Mutating a minibinder against GreA

The target is the bacterial transcription elongation factor GreA.

Target sequence: MKKQFYLTPEGLAELKTEHEQLVSKRAEIAEEIASARSQGDLAENAEYHAAKEEQGRNEIRIEEIEHILHNAELITAPKNDNKIRLGSTVKLTGEGGKAKQFQVVGTVEADPLNGKISDESPIGKALIGKKEGEAVEIKTPTETTSYVIAHIS

Starting binder sequence: MSEEEEELIEKILEYFMAFIPEEDVEDFKELIKEIRNSSKGFKNVSYIMWRLREFFERIRRRRRRRQ

This is the structural model for those sequences.
Amino acid sequence: MKKQFYLTPEGLAELKTEHEQLVSKRAEIAEEIASARSQGDLAENAEYHAAKEEQGRNEIRIEEIEHILHNAELITAPKNDNKIRLGSTVKLTGEGGKAKQFQVVGTVEADPLNGKISDESPIGKALIGKKEGEAVEIKTPTETTSYVIAHIS
Amino acid sequence: MSEEEEELIEKILEYFMAFIPEEDVEDFKELIKEIRNSSKGFKNVSYIMWRLREFFERIRRRRRRRQ
């Protein structure tokens, strides 16, 4: 069964921007290939091979983005129902008063290093459906960390 | 690798376990083993972060291919 991609408005805009940048780079990469060809034997030309590799990566990424955009459903930030759902941005307060902020997204957009967590992950699953003021526990084999949901937007 | 360094690496990687979808957990455990066995990884947080970024990119790419 085919799986829909779920994107936030911000995620959609970011993908469209990246797509435009990659498409505009096609001409630049073509010029790099042409310049490398003018410098001699293609089989021994490191610049030619690097440019062709860049072209391949560029085209693969373009195809990936177009596939996502074709199959995507747009999600919106939750309206004033005060529950976390796909697309929500959540501020968590933990022990010591440390705050963390995550946006719950589909796995196709997940980037935990930049605060975008998958709804299929343990923390994402624990957050979906919760309200401001509720506690969330994140369990690892070595410890359990508790957070309070301070804000949903 | 010293015991203290191993504990730090394990804490870092366990923290990221909370962000790993269940179906990808076994691949993540394999990544942990690779980092532990790497001569570069046990003292190099930048290497660990690079491997993690690559891993999440792979997860995203795998999801995109499910059509």
């Amino acid at each position: 069964m085919k799986k829909q991609f779920y994107l936030t408005p911000e995620g959609l805009a970011e993908l469209k921007t990246e797509h435009e940048q990659l498409v505009s780079k096609r001409a630049e990469i073509a010029e790099e290939i042409a310049s490398a060809r003018s410098q001699g034997d293609l089989a021994e030309n490191a610049e030619y091979h690097a440019a062709k590799e860049e072209q391949g990566r560029n085209e693969i990424r373009i195809e990936e983005i177009e596939h996502i955009l074709h199959n995507a459903e747009l999600i919106t930030a939750p309206k004033n129902d005060n529950k976390i759902r796909l697309g929500s941005t959540v501020k968590l307060t933990g022990e010591g008063g440390k705050a963390k902020q995550f946006q719950v997204v589909g796995t196709v957009e997940a980037d935990p290093l930049n605060g975008k967590i998958s709804d299929e992950s343990p923390i994402g699953k624990a957050l979906i459906g919760k309200k401001e003021g509720e506690a969330v526990e994140i369990k690892t084999p070595t410890e359990t960390t508790s957070y309070v949901i301070a804000h949903i937007s | 690798m010293s015991e203290e360094e191993e504990e730090l690496i394990e804490k870092i990687l366990e923290y990221f376990m909370a962000f790993i979808p269940e179906e990808d957990v076994e691949d993540f455990k394999e990544l942990i083993k690779e980092i532990r066995n790497s001569s570069k990884g046990f003292k190099n947080v930048s290497y660990i972060m690079w491997r993690l970024r690559e891993f999440f990119e792979r997860i995203r790419r795998r999801r995109r291919r499910r059509q």

The structures here are computed, so read every effect on binding as a prediction rather than a measurement.

1. Q: Binder Ile20, in the loop after helix 1, only grazes target Ser121 and Pro122. Is predicted binding gained or reduced with I20V? A: Gained, and this variant becomes the parent sequence. Val20 touches the same pair just as lightly. Nearby, binder Glu22 gains a backbone hydrogen bond with target Glu120, and binder Glu23 no longer sits close to that like charge. The smaller side chain may let the loop settle more comfortably.

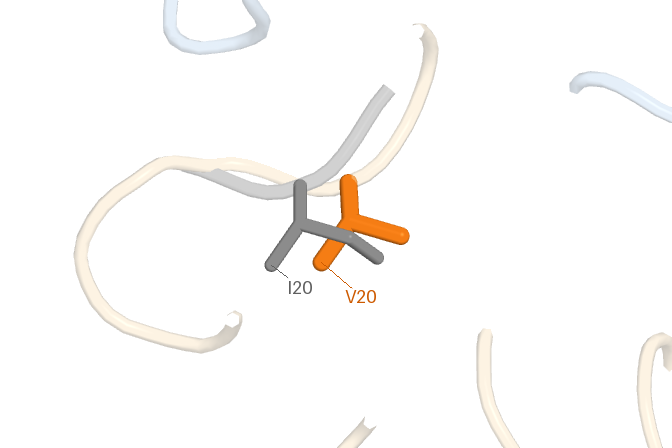
I20V, with the old side chain gray and the new one orange; target residues, blue in close-ups, are too distant to appear here. Only one of the repeated predictions is pictured each time, with dashes for its possible hydrogen bonds; the description keeps to bonds found in a majority of the models.

2. Q: In the parent sequence, neither Lys29 in helix 2 nor Arg64 in helix 3 holds a lasting target contact. Is predicted binding impaired by K29M with R64A? A: Not at all; it's enhanced, and both mutations carry forward. Ala64 rests against target Ile68, and binder Arg65 gains a salt bridge with target Glu64. A small nonpolar side chain plausibly suits the neighboring isoleucine, but neither mutation can be credited alone.

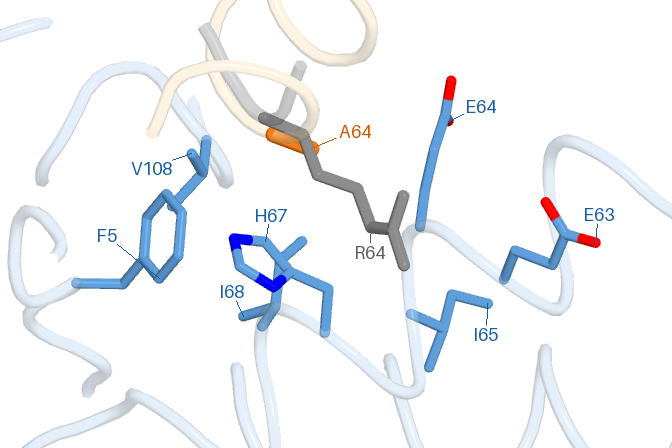
R64A among target residues including Glu64, His67 and Ile68.

3. Q: Binder Arg61, in helix 3, lies near a like charge, the target's own Arg61. What's R61L likely to do to binding? A: Likely diminish it, so the parent sequence stays. Leu61 lies against target Glu64, while binder Arg65 loses its packing there. Although leucine removes a repulsion, it may be a poorer neighbor than arginine for that acidic side chain.

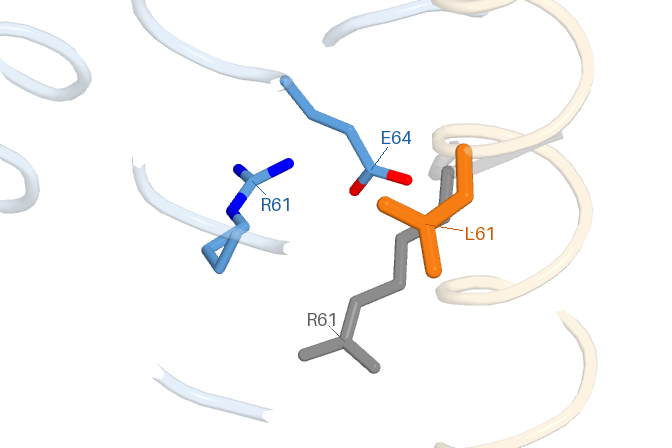
R61L beside target Arg61 and Glu64.

4. Q: Binder Leu8, in helix 1, has no persistent target contact, while Arg53, in helix 3, leans on target Leu113. Is predicted binding gained or reduced with L8E and R53K? A: Neither; it's about unchanged, and the pair is not kept. Glu8 makes no lasting contact either, and Lys53 only brushes Leu113. Lysine, also long and positive, may be an adequate substitute, though the two mutations could be offsetting each other.

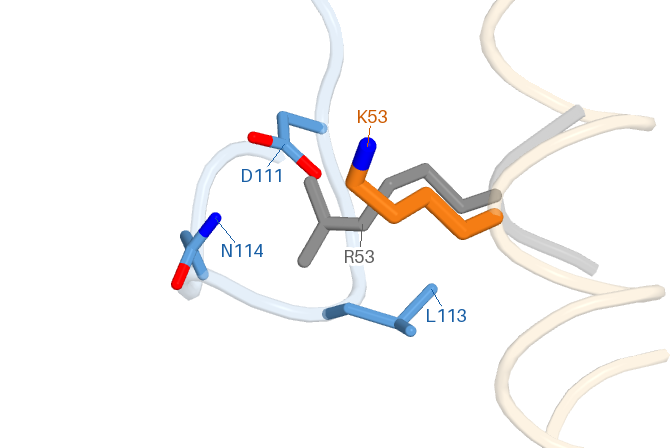
R53K near target Asp111, Leu113 and Asn114.

5. Q: Gln67, at the binder's C-terminus, lightly touches target Lys3. Is predicted binding impaired by Q67E? A: No, it's roughly preserved, and the parent sequence keeps glutamine. Glu67 skims target Gln4 instead. With so little contact at this end of the chain, the added charge probably has little to act on.

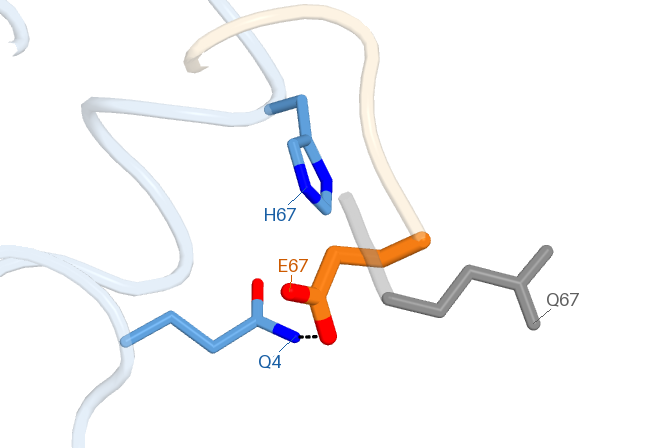
Q67E with target Gln4 and His67.

6. Q: Binder Glu14, in helix 1, sits close to another negative side chain, target Glu143. What's E14K likely to do to binding? A: Likely enhance it, and the mutation joins the parent sequence. Lys14 makes only glancing contact with target Thr142 and Glu143, and farther away binder Arg61 now packs against target Arg61. No salt bridge appears for the lysine, so relief of charge repulsion is a reasonable explanation.

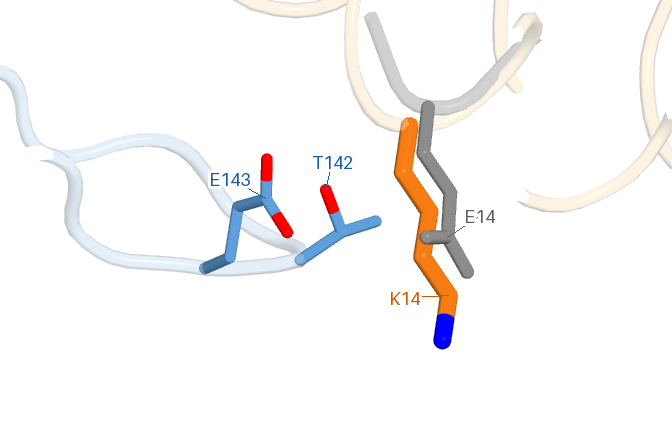
E14K beside target Thr142 and Glu143.

7. Q: Binder Met17, in helix 1, rests on target Thr140 and Pro141, and Arg66, in the binder's tail, makes a backbone hydrogen bond to target Gln4. Is predicted binding gained or reduced with M17Y and R66H? A: Reduced, and both are dropped. Tyr17 keeps methionine's partners and adds target Thr142. His66 holds no steady contact, although binder Gln67 now reaches target Phe5 and His67. The cost could come from the lost hydrogen bond or from a rigid ring fitting less well than flexible methionine; this variant cannot separate the two.

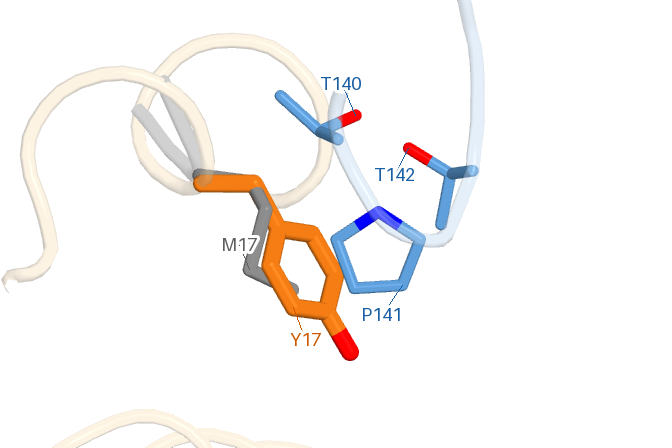
M17Y with target Thr140, Pro141 and Thr142.

8. Q: Binder Val20, in the loop after helix 1, just brushes target Ser121 and Pro122. Is predicted binding impaired by V20H? A: Yes, severely, and valine stays. The variant has no reliable modeled placement on the target, so its contacts cannot be read. Since valine outperforms isoleucine and histidine does far worse, this position may need a compact, nonpolar side chain.

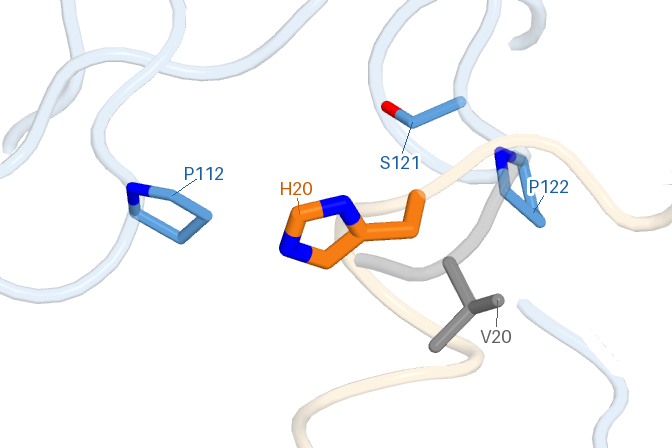
V20H near target Pro112, Ser121 and Pro122.

9. Q: Binder Pro21, in the same loop, sits against target Glu120. What's P21H likely to do to binding? A: Likely diminish it greatly, so proline is retained. His21 still packs against Glu120, and the scattered contacts gained and lost elsewhere do not explain so large a drop. Proline restricts the backbone, and it may hold this turn between helices in a shape that suits the target.

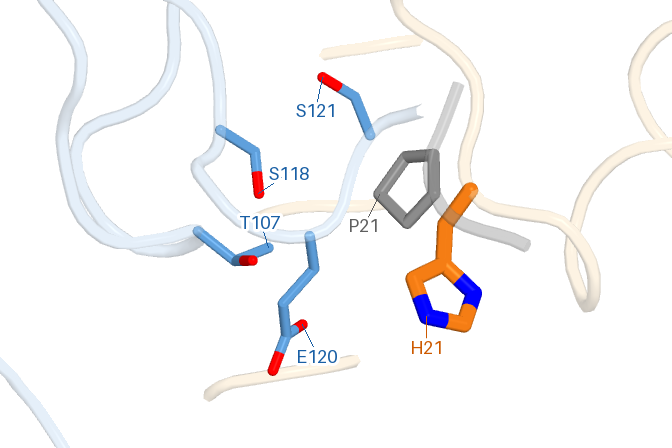
P21H with target Thr107, Ser118, Glu120 and Ser121.

10. Q: Binder Arg60, in helix 3, lies along target Val108 and Glu109 and donates a hydrogen bond to the backbone of target Ala110. Is predicted binding gained or reduced with R60K? A: Neither; it's essentially unchanged, and arginine stays. Lys60 keeps the packing but lacks the hydrogen bond. This suggests that a long, positive side chain supplies most of what the position contributes.

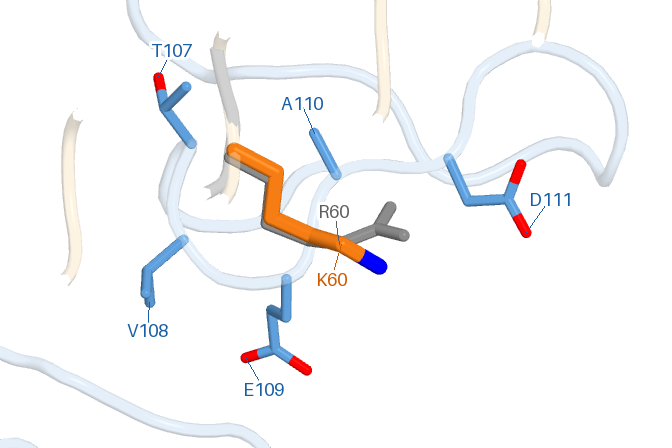
R60K near target residues including Val108, Glu109 and Ala110.

11. Q: Binder Ala18, in helix 1, shares a backbone-to-backbone hydrogen bond with target Ile123. Is predicted binding impaired by A18K? A: Yes, badly, and the parent sequence is unchanged. Lys18 keeps that bond and adds packing against target Ile138, Thr140 and Tyr147. Extra contact need not help: a long, charged side chain may crowd this partly nonpolar site and give up favorable interactions with water.

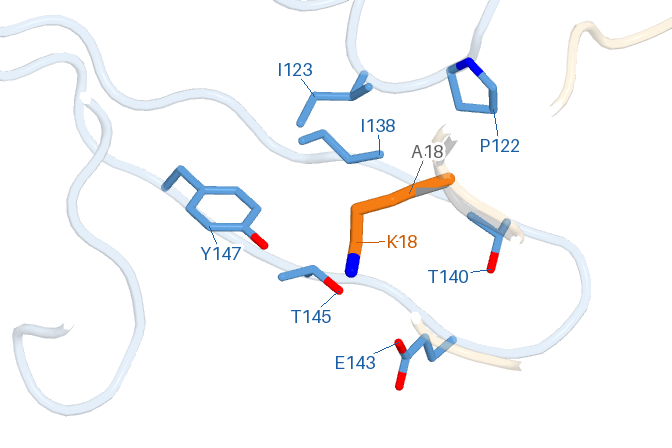
A18K among target residues including Ile123, Ile138, Thr140 and Tyr147.

12. Q: Binder Arg53, in helix 3, rests against target Leu113. What's R53I likely to do to binding? A: Likely diminish it sharply, so it is not adopted. No dependable bound arrangement emerges, leaving no contacts to explain the loss. Lysine is tolerated here in variant 4, so length or positive charge may matter. Isoleucine offers neither, and its branching near the backbone may also suit the helix less well.

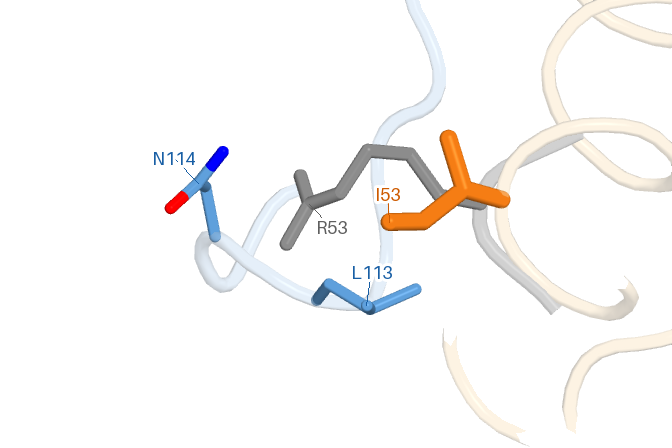
R53I laid onto the parent sequence's pose, beside target Leu113 and Asn114.

13. Q: Binder Phe19, in helix 1, nestles among target Phe102, Pro112, Ile117 and Ile123. Is predicted binding gained or reduced with F19Y? A: Greatly reduced, and phenylalanine stays. Tyr19 touches the same residues, so the contacts alone do not reveal the cause. Tyrosine differs only by a hydroxyl group, which is probably costly to bury in a hydrophobic pocket without a hydrogen-bonding partner.

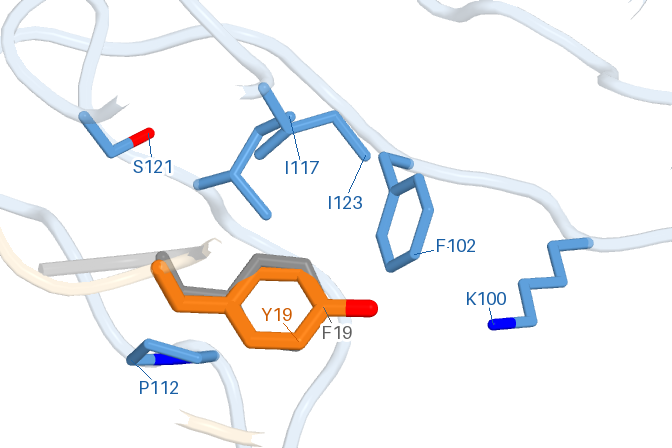
F19Y among target residues including Phe102, Pro112, Ile117 and Ile123.

14. Q: Binder Phe16, in helix 1, lies against target Pro112 and Leu113. Is predicted binding impaired by F16E? A: Yes, heavily, and the mutation is discarded. The variant cannot be placed on the target with confidence. A likely reason is that glutamate removes a broad hydrophobic surface and presents a charge to nonpolar neighbors.

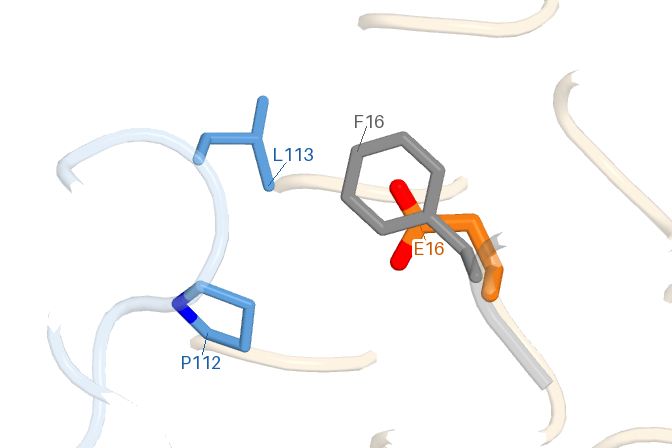
F16E laid onto the parent sequence's pose, beside target Pro112 and Leu113.

15. Q: Binder Phe56 reaches from helix 3 to pack against target Pro112. What's F56L likely to do to binding? A: Likely diminish it a great deal, so Phe56 remains. Leu56 has no lasting target contact, and binder Arg61 and Arg65 lose some packing, although binder Glu22 gains contacts. Aromatic rings stack well against proline, and leucine, though also hydrophobic, seems to lack the necessary reach or flat face.

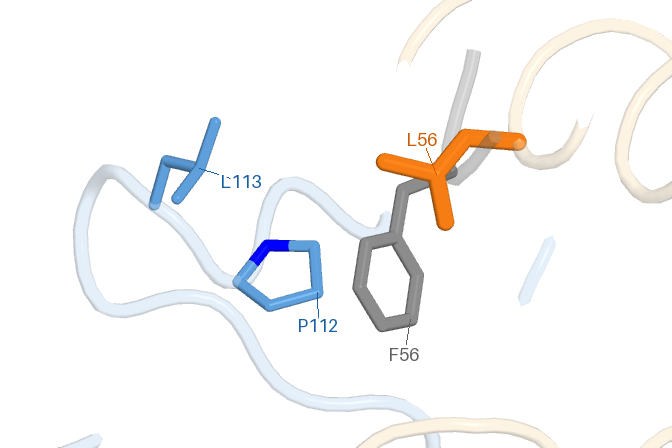
F56L with target Pro112 and Leu113.

16. Q: Back in helix 1, binder Phe16 spans target Pro112 and Leu113. Is predicted binding gained or reduced with F16L? A: Reduced by a wide margin, and the parent sequence stands. Leu16 keeps contact with Leu113 but loses Pro112, and binder Met49 also loses its contact with Leu113. As both glutamate and leucine fare poorly, the position appears to need the ring's size and shape as well as its nonpolar character.

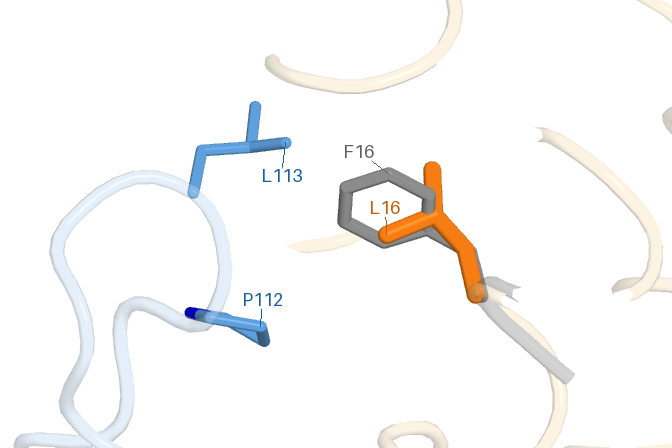
F16L with target Pro112 and Leu113.

The best design overall carries E14K, I20V, K29M and R64A. It is predicted to bind far better than the starting binder, and its interface is modeled with confidence.

Final binder sequence: MSEEEEELIEKILKYFMAFVPEEDVEDFMELIKEIRNSSKGFKNVSYIMWRLREFFERIRRRRARRQ

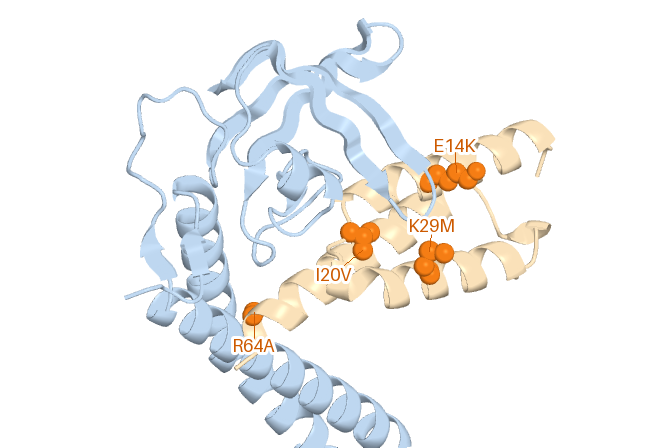
The whole final complex, with the target pale blue, the binder pale orange and the side chains that differ from the start as orange spheres.

What the predictions favor against GreA is an aromatic core around target Pro112. Binder Phe19 occupies the hydrophobic pocket, Phe16 covers target Pro112 and Leu113, and Phe56 meets the same proline from helix 3. Avoid a hydroxyl at binder position 19, a negative charge at 16, or shrinking either 16 or 56 to leucine. Beside this core, the predictions favor compact binder residues: Ala18, whose backbone bonds to target Ile123, then Val20 and Pro21 in the loop. Bulkier, more polar replacements do far worse at all three.

Around the edge, the predictions favor long, positive side chains at binder positions 53 and 60, where arginine serves and lysine appears tolerated; avoid isoleucine at 53. They prefer lysine to glutamate at binder position 14, near target Glu143, and arginine to leucine at 61. The best design pairs binder Arg61 and Arg65 with target Glu64, binder Arg63 with target Glu120, and binder Glu22 with target Lys125. Alanine at binder position 64 fits against target Ile68, though its predicted benefit is seen only together with K29M.